# An antibody Fv against bacterial ribosomal protein bS16

The site on bS16, a protein of the small ribosomal subunit, poses a problem of mixed chemistry. Acidic and basic side chains lie close together, with only a few nonpolar residues among them. A binder has to find partners for the polar groups it covers while still making enough close packing to hold its position.

Target sequence: MITLAVRIRLSRIGRKHEAVFRMIAADSRNSRDGKFIEILGHYDPRRDPPKIELKEDRVLYWHKMGAKPTASSYSLIKKAGIELP

Starting Fv: VH: EVQLQESGPSLVKPSQTLSLTCSVTGDSITYRAWSWIRKFPGNKLEYMGYINSGGDTIYHPSLKSRISITRDTSKNQYYLQLNSVTTEDTATYYCARLYYPYWGQGTSVTVSS VL: DIVLTQSPATLSVTPGDSVSLSCRASQSVGGWLHWYQQKSHESPRLLIKYISRLQSGIPSRFSGSGSGTDFTLSINSVETEDFGMYFCQQTYGDNYTFGGGTKLEIK

Predicted complex (target, then binder):
């Protein structure tokens, strides 16, 4: 099996003027169309405090597989209290 | 402080379904993965499976045909159902939070006629 | 399944001794190897996560080491409170597994 470069990143899913996000694992070469391998959770920055709901086991799985989070995804993973080894 | 408490019957007849509840306080079951583990006579531990924050489940392959882990987020509880039990299912059952483990005290379940 | 083999099955020691408990995996588990203690009439307690990360509230006399398939839990100067069962666990594979345990008992 060919190993693909995978990123953990945010994908916007809200309507115009509704900044709601989905955290995804995606092939780094497919940055368009919101294509993804897996949905890792959701982020709603409109709340106070912001609502962060992540599937910890799936975030850790992709970390185990070598996926690199974007700066914004890393910040949310840390805020969610997920310890990366 | 996070606390987990198992509850359910201590005696189940063969061929019946074992049903256990884990009540969680001090944390929301929607933010972490929540496990069931059992300890057999003779101190052997078996990881049965978990339910993640999104409600997805992962089960040990040997149990896949008989196990169900579910939750009720409004009660902050998650559940184990183990169908078609035999005397080999006699064990102490624990609920536990994955990776940041708080464990319940365990509940002893005997499967016997 | 990834099989974890712990040795010895029983280790009899005097308080003050230093000991090492072995955990060997049937295949590489990377850094996804953890250690638990279970004393009589208690639930298991996480001692060490990810090979060597000592958990909060665990005495510094406990340490973990190893890589690949061979892992060690070390207890420097065993105290009377340390007697009980010790289990390794791997969370690398799709199915998490525990070792068979090592009983640490007073000589």
């Amino acid at each position: 099996m060919i190993t693909l470069a995978v990123r953990i990143r945010l994908s916007r899913i809200g309507r115009k003027h509704e900044a709601v996000f989905r955290m995804i694992a995606a092939d780094s070469r497919n940055s368009r169309d919101g294509k993804f391998i897996e949905i890792l959770g959701h982020y709603d920055p409109r709340r106070d405090p912001p609502k962060i709901e992540l599937k910890e086991d799936r975030v850790l799985y992709w970390h185990k597989m070598g996926a690199k989070p974007t700066a914004s995804s890393y910040s949310l993973i840390k805020k969610a209290g997920i310890e990366l080894p | 402080e996070v606390q987990l408490q198992e509850s359910g019957p201590s005696l189940v007849k063969p061929s019946q379904t074992l049903s256990l509840t884990c009540s969680v306080t001090g944390d929301s079951i929607t933010y972490r993965a929540w496990s069931w583990i059992r300890k057999f006579p003779g101190n052997k531990l078996e990881y049965m499976g978990y339910i993640n924050s999104g409600g997805d489940t992962i089960y040990h392959p040997s149990l896949k045909s008989r196990i169900s882990i579910t939750r009720d987020t409004s009660k902050n509880q998650y559940y184990l159902q183990l169908n078609s039990v035999t005397t080999e299912d006699t064990a102490t059952y624990y609920c536990a939070r994955l990776y940041y483990p708080y464990w319940g005290q365990g509940t002893s379940v005997t499967v016997s006629s | 399944d990834i099989v974890l083999t712990q040795s010895p099955a029983t280790l009899s020691v005097t308080p003050g001794d230093s000991v090492s408990l072995s955990c060997r995996a049937s295949q590489s588990v990377g850094g996804w190897l953890h250690w638990y203690q279970q004393k009589s009439h208690e639930s298991p307690r996480l001692l060490i996560k990810y090979i060597s990360r000592l958990q909060s509230g665990i005495p510094s006399r406990f340490s973990g080491s190893g890589s690949g398939t061979d892992f060690t839990l070390s207890i420097n100067s065993v105290e009377t409170e340390d007697f009980g069962m010790y289990f390794c666990q791997q969370t690398y594979g799709d199915n998490y597994t525990f070792g068979g345990g090592t009983k640490l008992e007073i000589k």

HC and LC mark the heavy and light chains, and residues with neither label belong to the target. Numbering is sequential along each chain and follows no antibody scheme. All structures here are computed, and the effect of each substitution is inferred from a prediction of the interface, with nothing measured. Each candidate is built on the incumbent, the best design so far, and compared with it.

In the starting model, HC Arg32 and HC Tyr100 meet Glu56, where a target helix begins. Further along that helix, HC Tyr99 rests on Leu60, and LC Trp32 lies across Leu60, His63 and Lys64, reaching the terminal Pro85. LC Lys49, LC Tyr50 and LC Arg53 gather around the target's tail, Glu83 to Pro85.

## The CDR3 loops and their neighbors

The first candidate is HC Y50F+S53D+Y100L with LC T91S. HC Tyr50 has no stable contact, HC Ser53 grazes Lys55, HC Tyr100 packs against Glu56 and hydrogen bonds to it and to the Gly81 backbone, and the LC Thr91 backbone bonds to Lys64. In the presence of these substitutions, predicted binding appears diminished. No reliable pose emerges, so the cause cannot be traced, although a new carboxylate near Glu56 and Asp57 is one possibility.

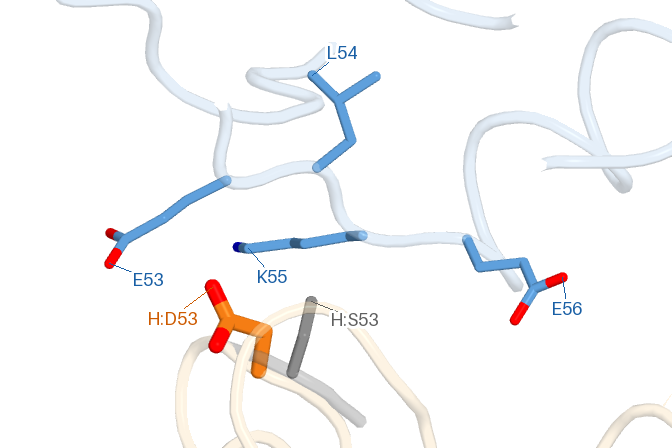
HC S53D, laid onto the earlier pose, beside Glu53, Leu54, Lys55 and Glu56, with the old side chain gray, the new one orange and target residues blue. Throughout, dashed lines are the polar contacts of just the one model drawn; the text goes by what most predictions agree on, which may be fewer bonds.

HC Y100W with LC Y92H alters the tyrosine on Glu56 and another that packs on Lys64 and bonds to it through the backbone. The pair appears inconsequential for predicted binding. HC Trp100 holds no persistent contact, and LC His92 keeps only the backbone bond. The contacts of HC Tyr100 therefore seem dispensable, and the starting design stays.

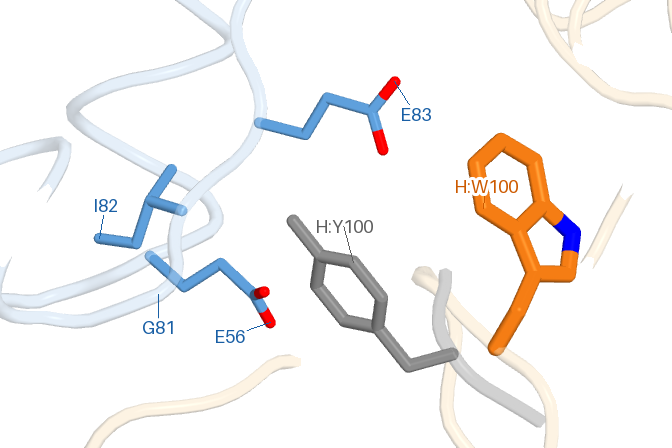
HC Y100W with Glu56, Gly81, Ile82 and Glu83.

HC Y31N+Y99H replaces a tyrosine that brushes Glu53 and Leu54, along with the one resting on Leu60. Should these substitutions be made, recognition of the target is expected to continue about unaltered. HC Asn31 remains peripheral, near Leu54 and Glu56, while HC His99 still packs on Leu60. A smaller flat ring can apparently do that job.

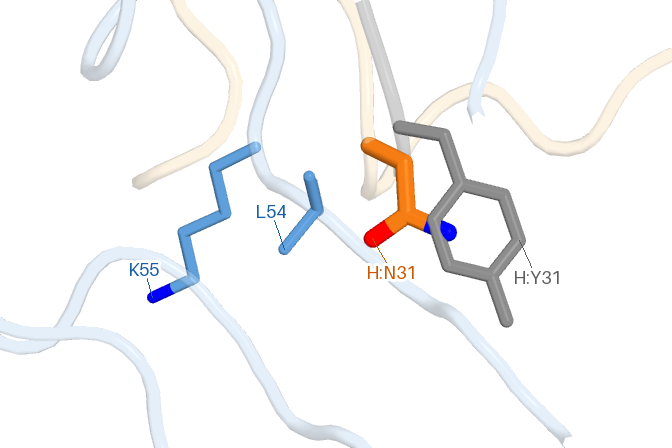
HC Y31N near Leu54 and Lys55, with the old binder laid onto the new pose.

LC K49G+Y92W changes a framework lysine that forms a salt bridge with Glu83, and the tyrosine on Lys64. Upon these substitutions, the complex is predicted to form about as readily. LC Trp92 retains both the packing and the backbone bond. The salt bridge disappears, but HC Tyr100 gains a hydrogen bond to Glu83, which may compensate. The incumbent is unchanged.

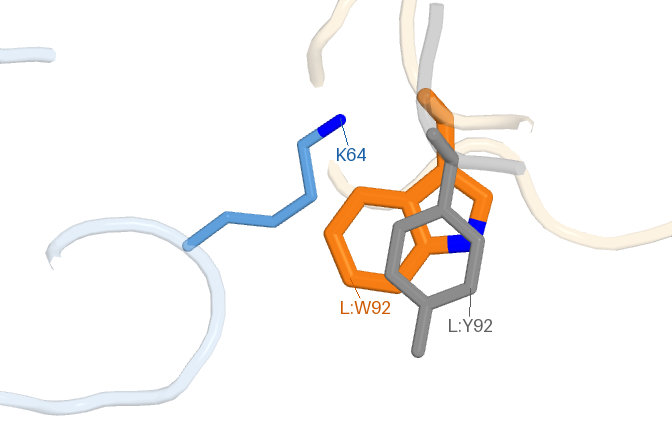
LC Y92W next to Lys64.

## The heavy chain along Glu53 to Lys55

HC Y31F+Y50R+S53P comes with LC Y50T. HC Tyr31 and HC Ser53 lightly touch the stretch from Glu53 to Lys55, HC Tyr50 has no regular partner, and LC Tyr50 packs on Glu83 and Pro85. Once these are made, the modelled interaction is severely undermined, and no dependable pose remains. Proline could distort CDR-H2, and threonine offers the tail less surface than a ring, but neither effect is isolated.

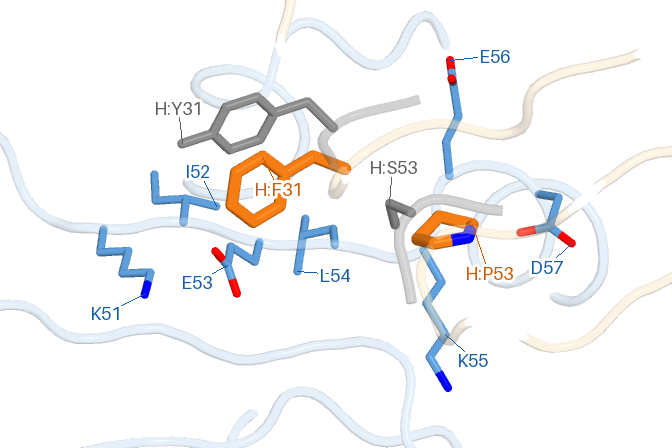
HC Y31F and HC S53P, laid onto the earlier pose, along the target from Lys51 to Asp57.

HC Y50R+S53T+Y99W comes with LC K49H. Besides the same two CDR-H2 positions, it changes the tyrosine on Leu60 and the lysine paired with Glu83. In the presence of this set, predicted binding appears greatly diminished, again without a settled pose. It shares HC Y50R with the previous candidate, and every candidate that has lost its pose so far lacks both HC Tyr50 and HC Ser53. One or both may help shape the loop.

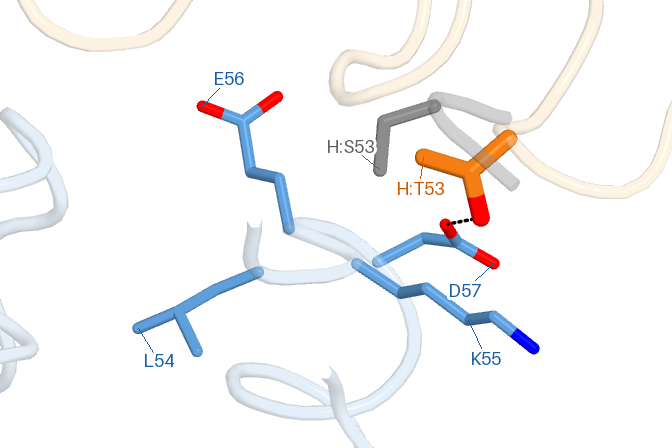
HC S53T beside Leu54, Lys55, Glu56 and Asp57.

HC Y31F with LC T91L takes the hydroxyl off the ring that skims Glu53 and Leu54, and enlarges a residue whose backbone bonds to Lys64. The pair appears beneficial to predicted binding and becomes the incumbent. HC Phe31 packs on Glu53 and Leu54 and makes a main-chain hydrogen bond with the Glu56 backbone, while LC Leu91 keeps the bond to Lys64. The less polar ring may settle closer to the strand, though the credit cannot be divided. Its earlier appearance in a poorly ranked set shows how companion substitutions can obscure a residue's behavior.

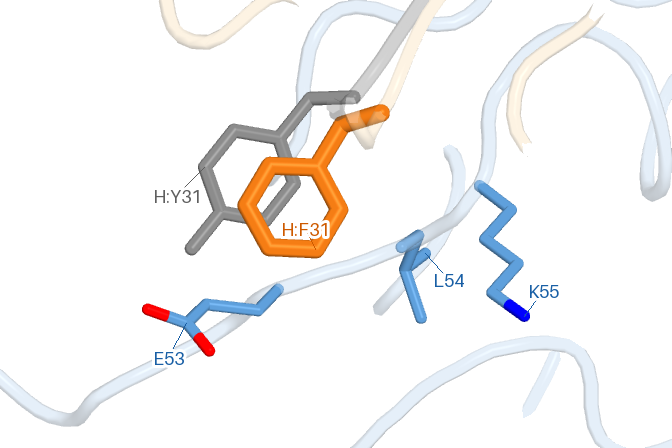
HC Y31F against Glu53, Leu54 and Lys55, with the old binder laid onto the new pose.

## The target's tail and the Leu60 to Lys64 face

In LC R53Y+L91W, the outgoing arginine packs on Glu83 and Pro85, forms a salt bridge with Glu83 and bonds to the Leu84 backbone. The outgoing leucine holds Lys64 through its main chain. Should both be replaced, recognition is expected to deteriorate, so the incumbent stands. LC Tyr53 keeps the Leu84 bond and the Glu83 packing but loses the salt bridge and Pro85. LC Trp91 keeps its bond and LC Tyr50 gains packing on Glu83, yet HC Tyr100 comes away from Glu56 and Glu83. The lost charge could be responsible, as could a bulky indole nudging CDR-H3.

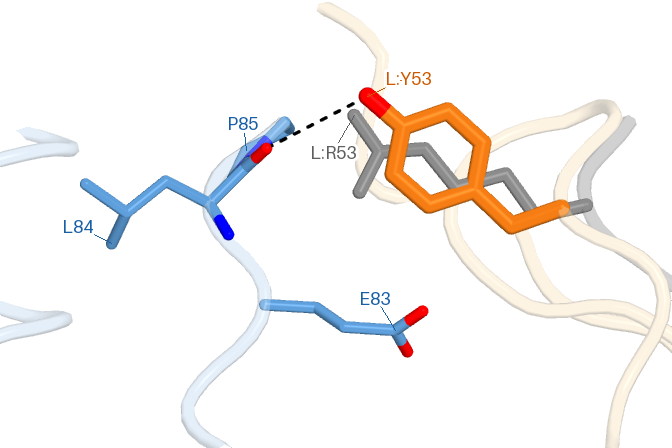
LC R53Y with Glu83, Leu84 and Pro85.

HC Y99L with LC Y92T changes two rings on the helix, the first now packed on Asp57 and Leu60 and the second on Lys64. Upon these substitutions, the complex is predicted to form far less readily. HC Leu99 touches the same residues, but LC Thr92 loses both packing and backbone bond, leaving only a glancing contact. Since histidine and tryptophan are tolerated at LC position 92, a ring may help keep that backbone aligned with Lys64. The leucine could also contribute to the loss.

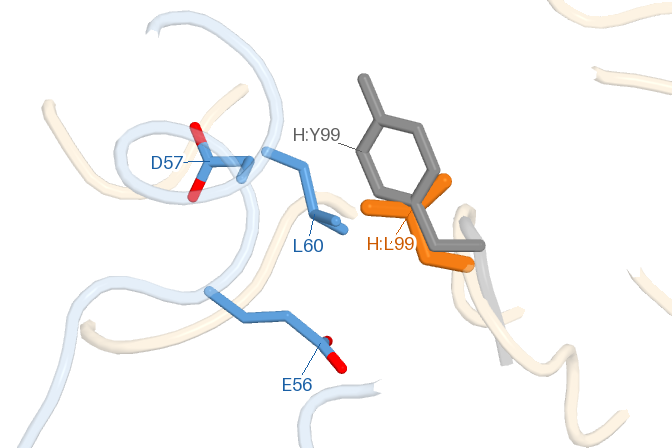
HC Y99L near Glu56, Asp57 and Leu60.

## CDR-H2 and the start of the helix

HC G54N with LC I51V changes two residues that have no lasting contact with the target. Once they are made, the modelled interaction is strengthened, and this candidate takes over as incumbent. HC Asn54 hydrogen bonds to Glu38 and Lys55 and packs on Arg58, while LC Val51 stays out of contact. Elsewhere, LC Trp32 picks up His63 and LC Arg53 leaves Pro85. The asparagine is the likelier contributor, because a neutral amide can both donate and accept hydrogen bonds among opposite charges.

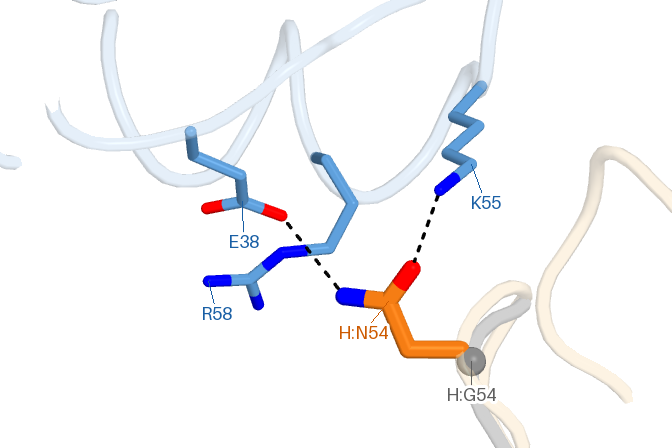
HC G54N among Glu38, Lys55 and Arg58.

HC T30I+N52D+Y100S comes with LC Y96F. In the incumbent, HC Thr30 and HC Tyr100 have no stable partner, HC Asn52 grazes Asp57 and Arg58, and LC Tyr96 grazes Lys64. In the presence of these substitutions, predicted binding appears enhanced, and all are carried forward. HC Ser100 hydrogen bonds to Glu56, perhaps because its short side chain places a hydroxyl where the tyrosine no longer does. HC Ile30 brushes Lys55, HC Phe31 trades packing on Lys55 for Leu54, and LC Phe96 still only skims Lys64. HC Asp52 sits near the like charge of Asp57, so it may be a passenger in a favorable set.

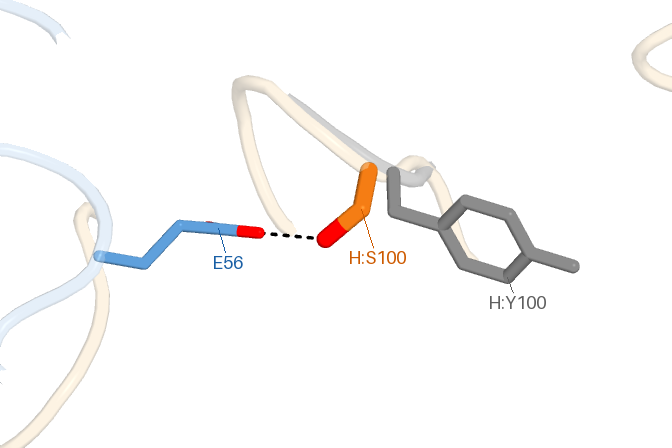
HC Y100S beside Glu56.

HC I58V with LC F96W shortens a side chain that has no steady contact and enlarges the ring skimming Lys64. The pair appears detrimental to predicted binding and is dropped. Neither residue gains a contact, while HC Ser100 loses its bond to Glu56 and LC Trp32 its packing on His63. The effect looks indirect, possibly from the larger ring crowding the junction of the two chains.

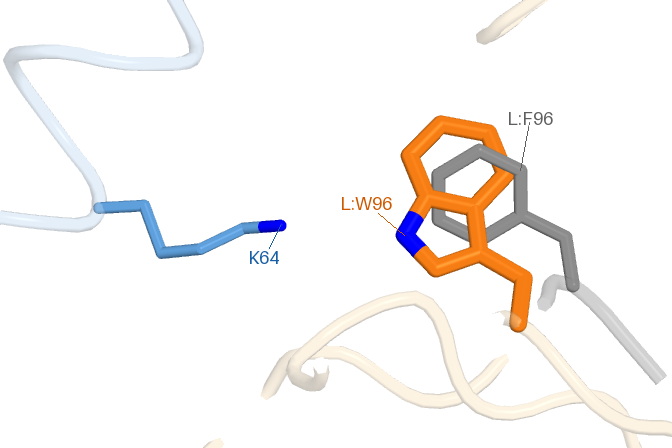
LC F96W near Lys64.

## The CDR1 loops and adjoining contacts

LC G31A+N95I alters a glycine at the edge of Pro85 and an asparagine with no regular target contact. Should both be made, recognition is expected to continue much as before. LC Ala31 only grazes Pro85, and LC Ile95 finds no partner. LC Arg53 gains packing on Glu83 and Pro85, but apparently too little to displace the incumbent.

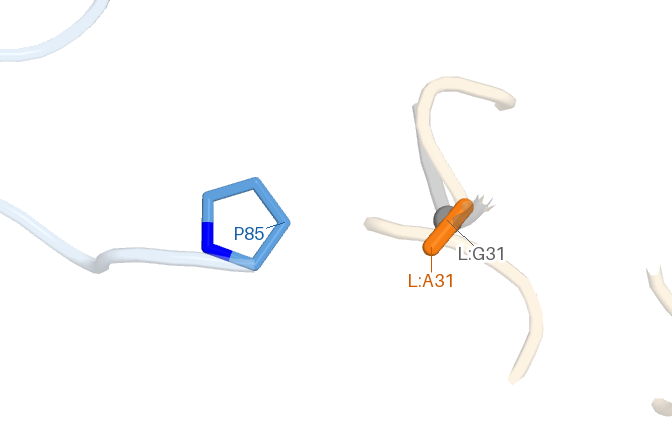
LC G31A beside Pro85.

HC I30V+R32L+A33S comes with LC Y50N. HC Ile30 brushes Lys55, HC Arg32 packs on Glu56 and forms a salt bridge with it, HC Ala33 packs on Asp57, and LC Tyr50 covers Glu83 and Pro85. Upon these substitutions, the complex is predicted to form much less readily. HC Ser33 and LC Asn50 add hydrogen bonds to Asp57 and Glu83, respectively. However, HC Leu32 covers Glu56 without balancing its charge, and HC Val30 loses touch with the target. HC Phe31 also gives up Leu54 and its main-chain bond, and HC Asn54 leaves Arg58. Losing the arginine plausibly loosens this whole side, though it is not tested alone.

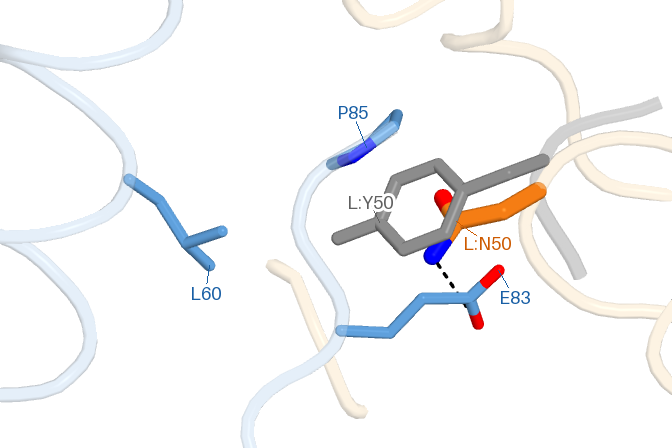
LC Y50N with Leu60, Glu83 and Pro85.

HC S53R+Y99F replaces a serine that now packs on Lys55 and bonds to Asp57 through both backbone and side chain, together with the tyrosine on Asp57 and Leu60. Once these are made, the modelled interaction is severely undermined, with no trustworthy pose. Arginine may be too large for the serine's place and could be repelled by Lys55 and Arg58. The missing tyrosine hydroxyl may matter too.

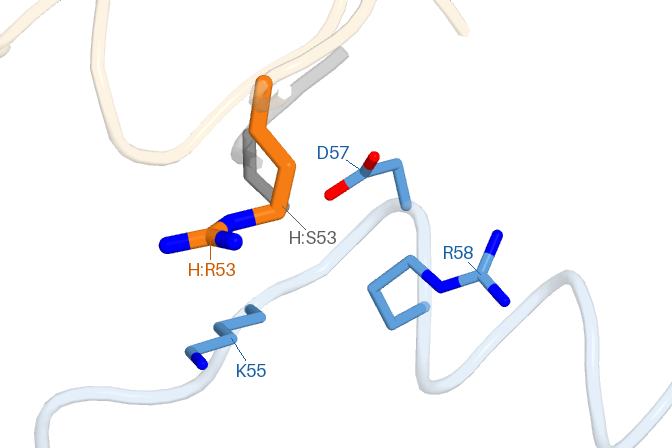
HC S53R near Lys55, Asp57 and Arg58.

## The resulting interface

The best design carries HC T30I+Y31F+N52D+G54N+Y100S and LC I51V+T91L+Y96F. It is predicted to bind far better than the start, and its interface is modelled with confidence.

Final Fv: VH: EVQLQESGPSLVKPSQTLSLTCSVTGDSIIFRAWSWIRKFPGNKLEYMGYIDSNGDTIYHPSLKSRISITRDTSKNQYYLQLNSVTTEDTATYYCARLYSPYWGQGTSVTVSS VL: DIVLTQSPATLSVTPGDSVSLSCRASQSVGGWLHWYQQKSHESPRLLIKYVSRLQSGIPSRFSGSGSGTDFTLSINSVETEDFGMYFCQQLYGDNFTFGGGTKLEIK

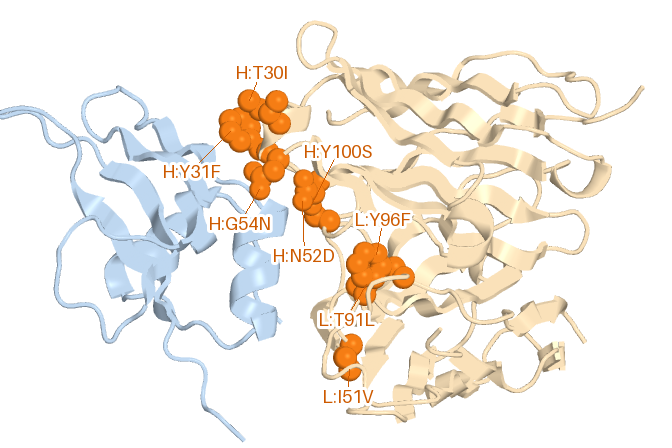
The whole final complex, with the target pale blue, the binder pale orange and side chains that differ from the start as orange spheres.

## What the target asks of a binder

Because substitutions always come in groups, each preference is an inference. Around Glu56 and Asp57, the predictions favor a positive charge at HC position 32, small hydroxyl side chains at HC positions 53 and 100, and a neutral amide at HC position 54 reaching Glu38 and Lys55. Phenylalanine suits HC position 31, against Glu53 and Leu54.

On the helix face and tail, they favor rings: HC Tyr99 on Leu60, the never-varied LC Trp32 across the helix, LC Tyr92 on Lys64 and LC Tyr50 on Glu83 and Pro85. Histidine is tolerated at HC position 99, and histidine or tryptophan at LC position 92. Lys64 is also held by backbone bonds from LC Leu91 and LC Tyr92. LC Arg53 is worth keeping by the tail, whereas the salt bridge from LC Lys49 seems replaceable.

The predictions argue against replacing HC Ser53 or HC Tyr50, since every candidate that does so loses its pose. They also discourage leaving Glu56 without its charged partner, trading the rings at LC positions 50 and 92 for small polar residues, and introducing tryptophan at LC positions 91 or 96.